The binder covered a largely hydrophobic surface of β-strands and flanking helices on an AAA-type ATPase core domain-containing protein from Actinomycetes. All structures and binding effects described here were computed, and none was measured.

The target sequence was: MGQRLGIAGALLGDPGVLMFDEPVNGLDPEGIVWVRTLMRALAAEGRTVLVSSHLMSEMAITADRLIIIGRGRLIAEGTVEAVLHGGSGSFVRARSPQVEQLAQVLEASGAGVTRPDRSGPNGTVRVTGLTADEVGEIARTNGLSLHELSTQHQTLEHRYMELTGESVDYRATDADLVPNRRAN

The starting design, a 66-residue minibinder, was: DPSNEKFPPVLEDPETGKPIGILAIRPPKDMKSAIKKFIKENDGVTKESVIEFLKEKYGLVLIPSN

Folding the sequences together gives this model.
């Protein structure tokens, strides 16, 4: 309620650049939708709208571009899509009855290969550093069967953590290969 | 140390120490380079100092949290 009064007061000057400081912190889902709807409406009028947030995923669906600042520097800038897909955090899930040979040839091609968990179907691996098309072509060239092949998306929070140096290492972490560790 | 990823965080939640990001809808064309220059010219940049810089350069109006 008090935030809405602050918004109304700030808009009286018809500002061209607005910033919301942690606008969704402490709000219920209905309040979050209202704030996001308002930010879109303000931006659609031709204004620049900035949002500071540690809850990047909830805010990114309203943003055209990301500017990530942390650790004393500009970490990333670009469209939301480019930031999500420009890193090494996406992975390919592949399943093969020849999984050991598949892993070996993919690693020889420079890929990171890990087994995601023990509850998955036999012969499933996670591949980083290659696209699904590349994995498929390598498998074909080496006479290996693929029963599944798909690109898995990471979340924006995971991407943010990679860019800030707070990595989530889902390839063979030394501490514990817990099956339900976040895949991405 | 510019070669090390462990710079002091400029945008951190002071209670948790976690990084804070700034997301933009329709940013000014020069905002990336302006922020980059500001960070280069100032040690110990904080969320508050970035906000004050943006107020001075772009006339930013801040909507405070409750």
């Amino acid at each position: 309620m008090g935030q809405r009064l602050g918004i109304a007061g700030a808009l009286l000057g018809d500002p061209g650049v607005l910033m919301f400081d942690e606008p969704v912190n402490g709000l219920d889902p209905e309040g979050i939708v209202w704030v996001r709807t308002l930010m879109r409406a303000l931006a659609a009028e031709g204004r620049t709208v900035l949002v500071s947030s540690h809850l990047m995923s909830e805010m990114a669906i309203t943003a055209d571009r990301l500017i990530i600042i942390g650790r004393g520097r500009l970490i990333a800038e670009g469209t939301v899509e480019a930031v999500l897909h420009g890193g090494s955090g996406s992975f390919v899930r592949a399943r093969s009855p020849q999984v050991e040979q598949l892993a070996q040839v993919l690693e020889a091609s420079g890929a990171g290969v890990t087994r995601p968990d023990r509850s998955g179907p036999n012969g499933t691996v996670r591949v980083t550093g290659l696209t699904a098309d590349e994995v498929g072509e390598i498998a074909r060239t080496n006479g290996l069967s693929l029963h599944e092949l798909s690109t898995q998306h990471q979340t924006l929070e995971h991407r943010y953590m990679e860019l800030t140096g707070e990595s989530v290492d889902y390839r063979a972490t030394d501490a514990d290969l817990v099956p339900n560790r976040r895949a991405n | 140390d510019p070669s090390n990823e462990k710079f002091p965080p400029v945008l951190e939640d002071p209670e948790t120490g976690k990084p804070i990001g700034i997301l933009a809808i329709r940013p000014p064309k020069d905002m990336k380079s302006a922020i980059k220059k500001f960070i280069k010219e100032n040690d110990g940049v904080t969320k508050e100092s970035v906000i004050e810089f943006l107020k001075e350069k772009y006339g930013l109006v801040l909507i405070p949290s409750n």

In the starting model, the binder's second strand paired with the target backbone at V49, V51, S53 and R65, and its third strand at V17, M19 and D21. Its helices added packing and salt bridges, while its first strand made little contact. Each round was compared with the parent, the best design up to that point.

Round 1 combined P8->K, L23->P and R26->K, and the predicted grip on the target loosened. The variant could not be placed reliably. In the parent, L23 of the second strand had packed against target M56, A60, A63 and L66 and hydrogen-bonded to the V51 backbone. Proline lacks an amide hydrogen and may have broken that pairing, although the changes were not tested separately.

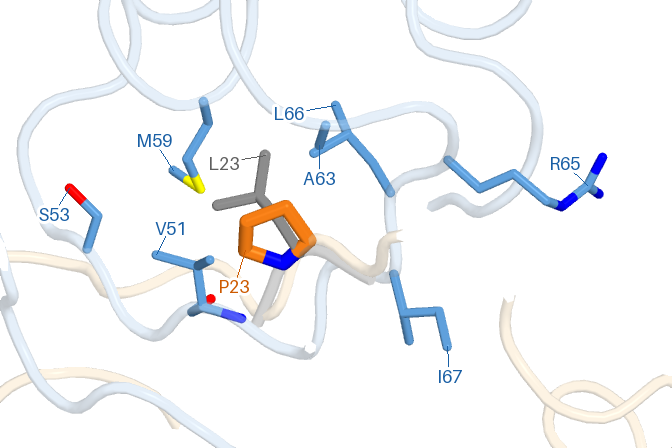
L23->P near target V51, M59, A63 and L66, with the old side chain gray, the new one orange and target residues blue. These views use one predicted model apiece and draw its polar contacts as dashes; only those that persist from model to model count as bonds in the text.

Following I20->A, R26->I and L62->A in round 2, the binder was expected to bind far less tightly, and no dependable pose emerged. The backbones of I20 and R26 had bonded to target Y160 and T48, and L62 had rested on target M19. Two truncations to alanine may have removed too much hydrophobic bulk.

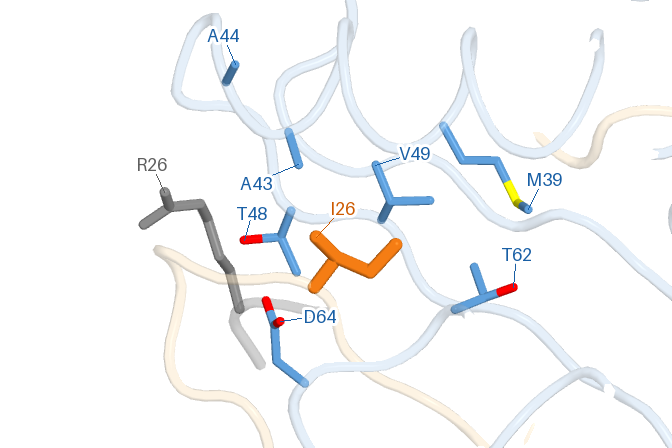
R26->I near target A43, T48, V49 and D64.

In round 3, V10->I did not appreciably alter the predicted association. This first-strand valine had no steady contact, whereas isoleucine reached target R71, and binder A24 gained a backbone bond to target D64. These additions apparently counted for little, and the parent was kept.

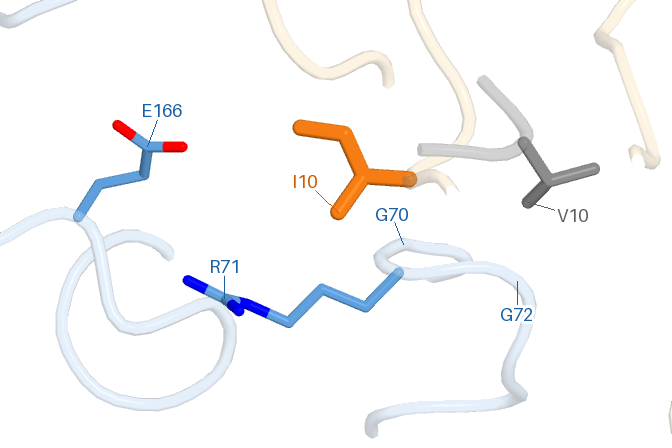
V10->I near target G70, R71 and G72, with the old binder superposed on the new pose.

After R26->W in round 4, the modelled interface was about as stable as before. Arginine, in the loop following the second strand, had lain against target A43; tryptophan also covered V49, V51 and T62 and formed a backbone bond to V49. The pose shifted, however, and losses such as binder I35 against target I69 may have offset the gain. The change was not kept.

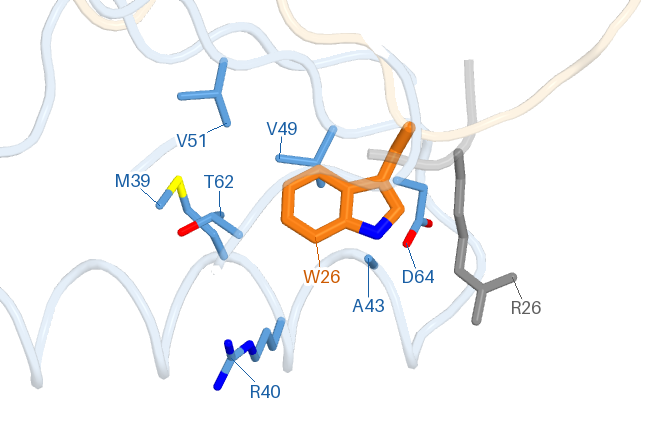
R26->W near target A43, V49, V51 and T62.

With P64->H in round 5, the predicted grip neither tightened nor loosened. Near the binder's C-terminus, proline had only grazed target Q3, while histidine lay against target D21 in a shifted pose. This peripheral exchange left the parent in place.

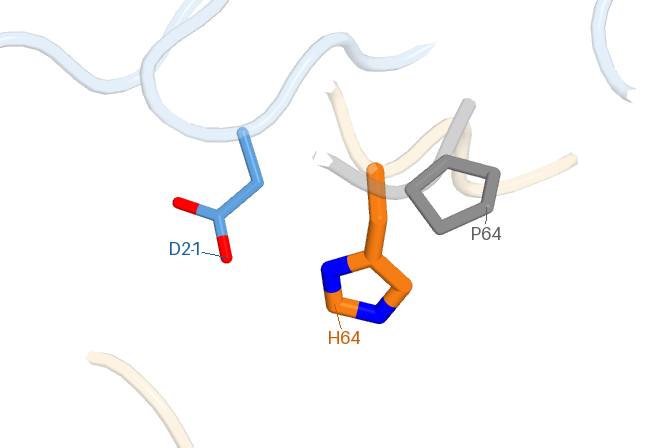
P64->H beside target D21.

Following L11->V in round 6, the binder was expected to bind about as tightly as the parent, which was retained. Neither side chain at this first-strand position held a steady contact. As the pose moved, binder A24 gained a backbone bond to target D64 and binder I35 left target I69.

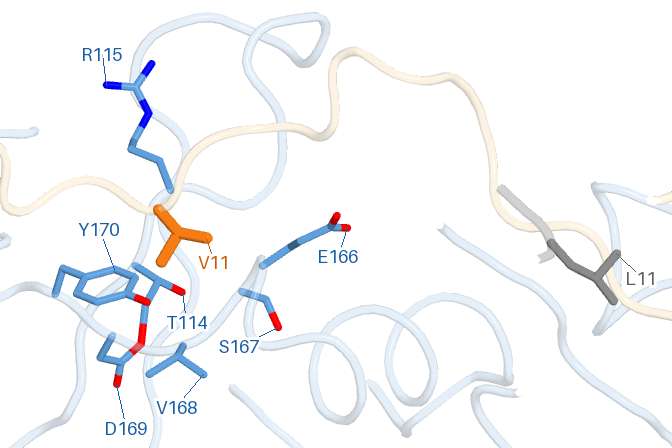
L11->V near target E166, S167 and V168, with the old binder superposed on the new pose.

In round 7, I22->V, L23->I and Y58->E weakened the predicted association, leaving the pose uncertain. I22 had packed on target M19, L23 on the patch around target L66, and Y58, from the second helix, on target V17. A smaller side chain, a differently branched one and a new charge may each have suited these nonpolar partners less well.

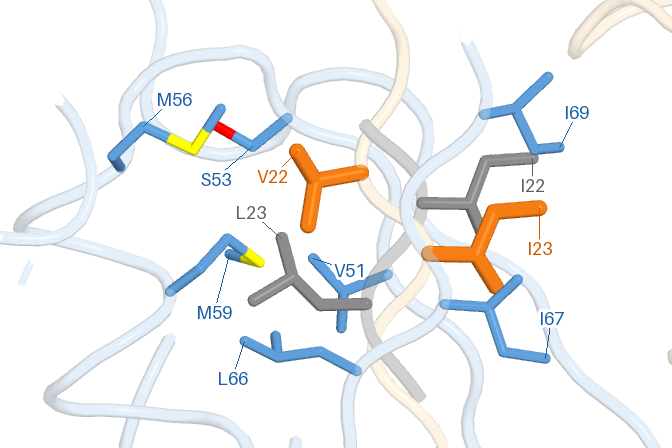
L23->I and I22->V near target V51, M56, L66 and I67.

After E12->P in round 8, the modelled interface was more stable, and the variant became the parent. Neither residue at this first-strand position touched the target steadily. The pose shifted, giving backbone bonds from binder I20 to target I69 and from binder A24 to target D64, while binder I35 lost target I69. The benefit was presumably indirect, perhaps through proline's restriction of the backbone.

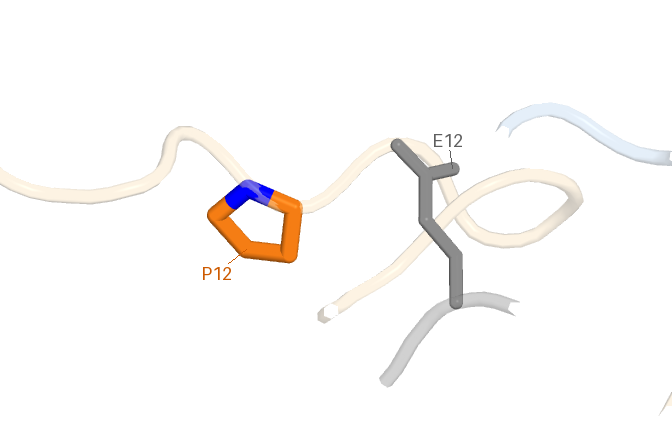
E12->P, with the old binder superposed on the new pose and no target residue close enough to draw.

Round 9 introduced R26->M, V45->S and I51->W, and the predicted grip loosened greatly. No trustworthy pose remained. The R26 side chain had hydrogen-bonded to the target backbone at G46 and R47, which methionine cannot do, and the V45 backbone had bonded to target G72. Tryptophan may also have been too bulky where I51, in the second helix, met target M19.

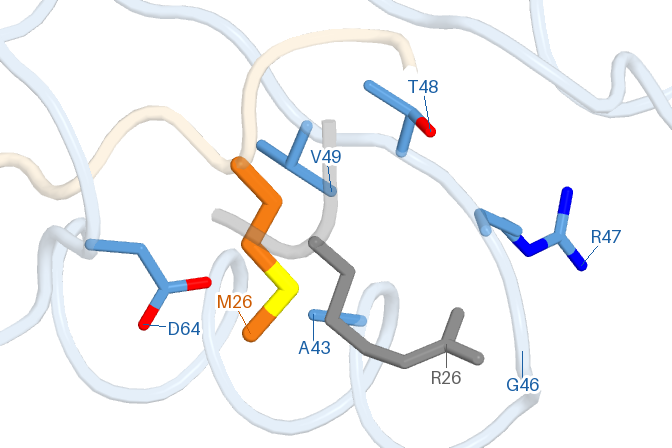
R26->M near target A43, G46, R47 and D64, with the variant superposed on the parent's pose.

Following P9->L, V10->I and P14->E in round 10, the binder was expected to bind more tightly, and all three were carried forward. Positions 9 and 10 had made almost no contact. Now L9 packed on target I67 and I69, and I10 on target M56, I68 and Y160, while E14 stayed out of contact. In the shifted pose, I10 took over the backbone pairing with target I67 and I69 from binder I22 and I20, and binder K6 bonded to target D64. Removing P9 may have freed the first strand to pair, but no change could be credited alone, and V10->I had been neutral in the starting design.

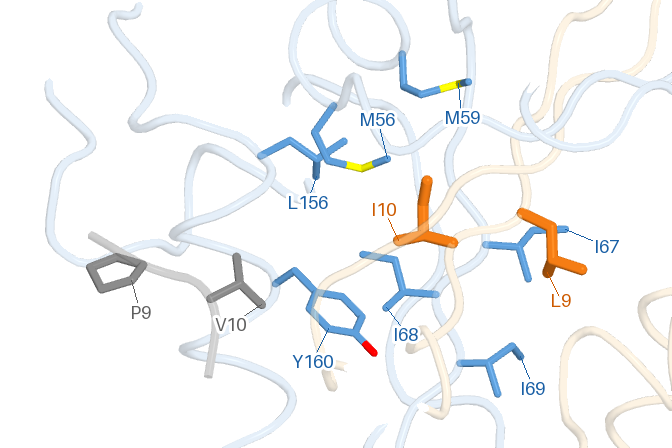
V10->I and P9->L near target M56, I67, I68, I69 and Y160, with the old binder superposed on the new pose.

In round 11, G59->Y left the predicted association essentially unaltered and was not adopted. Like glycine, tyrosine in this loop only brushed target V17. Binder D13 no longer lay close to the like-charged target E22, without evident benefit.

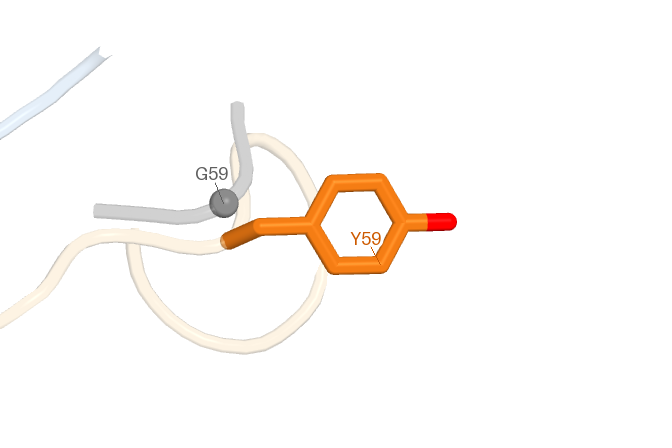
G59->Y, with no target residue close enough to draw.

After L23->V, R26->L and L62->Q in round 12, the modelled interface was less stable. V23 preserved the contacts with target V51 and M59, but L26 lost arginine's hydrogen bond to the target A43 backbone, and polar Q62 scarcely reached target M19, on which leucine had packed. Binder K6 and P8 also lost their hold on target D64 and M59. The cost may have been spread over several of these losses.

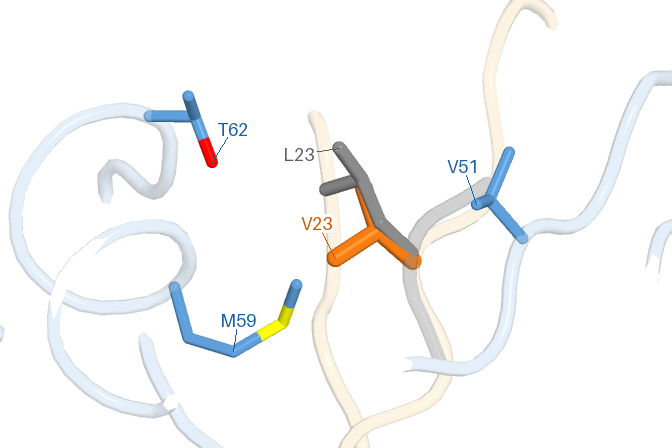
L23->V near target V51, M59 and T62.

With I25->V, I51->T and Y58->P in round 13, the predicted grip loosened sharply, and the pose could no longer be defined. I25 had paired with and packed on target V49, while I51 and Y58 had covered target M19 and V17. All three replacements were smaller, and proline may additionally have disturbed the second helix.

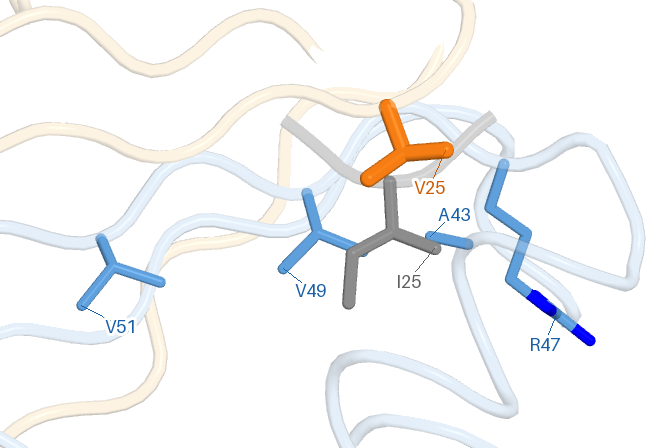
I25->V near target A43, V49 and V51.

Following P8->M in round 14, the binder was expected to bind far more tightly, and this variant became the parent. Proline had touched target M59, A63 and L66 and bonded to the I67 backbone. Methionine packed among M56, M59, A60 and L66 and added a backbone bond to target R65. Binder I10 also gained target L66 and L156, and binder T16 bonded to target H54, although binder V45 released target G72. Methionine probably both filled the hydrophobic pocket better and supplied the amide hydrogen needed to extend the strand pairing.

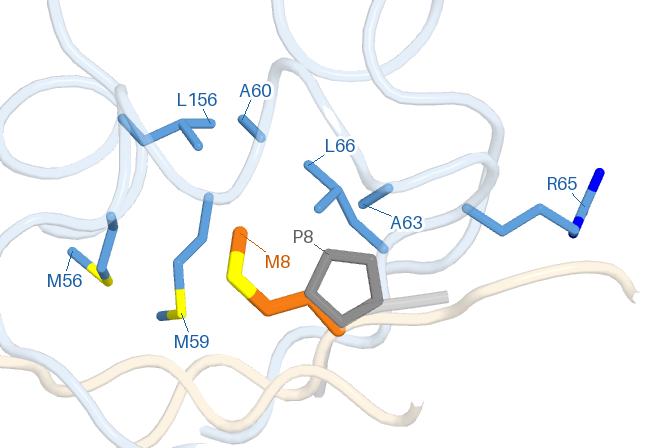
P8->M near target M56, M59, A60, R65 and L66.

In round 15, I63->T did not appreciably alter the predicted association and was not kept. Isoleucine, in the third strand, had packed on target I7, A10 and F20. Threonine exchanged A10 for L18 and lost the backbone bond to target D21, but its hydroxyl bonded to the target M19 backbone, perhaps in compensation.

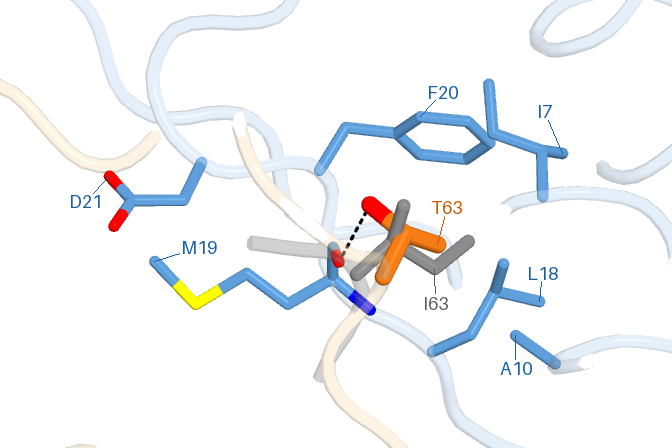
I63->T near target I7, L18, M19, F20 and D21.

The best design was that of round 14, carrying P8->M, P9->L, V10->I, E12->P and P14->E. It had a confidently modelled interface and was predicted to bind far better than the start.

Its sequence was: DPSNEKFMLILPDEETGKPIGILAIRPPKDMKSAIKKFIKENDGVTKESVIEFLKEKYGLVLIPSN

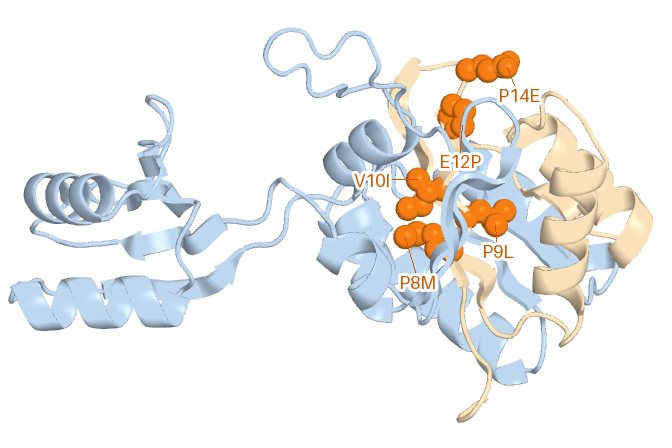
The final complex, with the target pale blue, the binder pale orange and side chains that differ from the start as orange spheres.

Overall, the predictions favored a binder that paired with the target's strands and covered the neighboring hydrophobic side chains. In the first strand, they favored methionine over proline at position 8, facing target M56, M59, A60 and L66, and aliphatic residues at 9 and 10 along target I67 to I69. Proline at 12 helped without direct contact.

The second strand held target V49, V51 and S53 through G21, L23 and I25, and the third held target V17, M19 and D21 through V61 and I63, with threonine tolerated at 63. Position 26 accepted either arginine or tryptophan, while changes at 11, 59 and 64 brought no predicted gain. The predictions disfavored combinations that placed proline at 23 or 58, or that shrank, reshaped or made polar the hydrophobic residues at 22, 23, 25, 51, 58 and 62, although the cost of each such change alone remained unknown.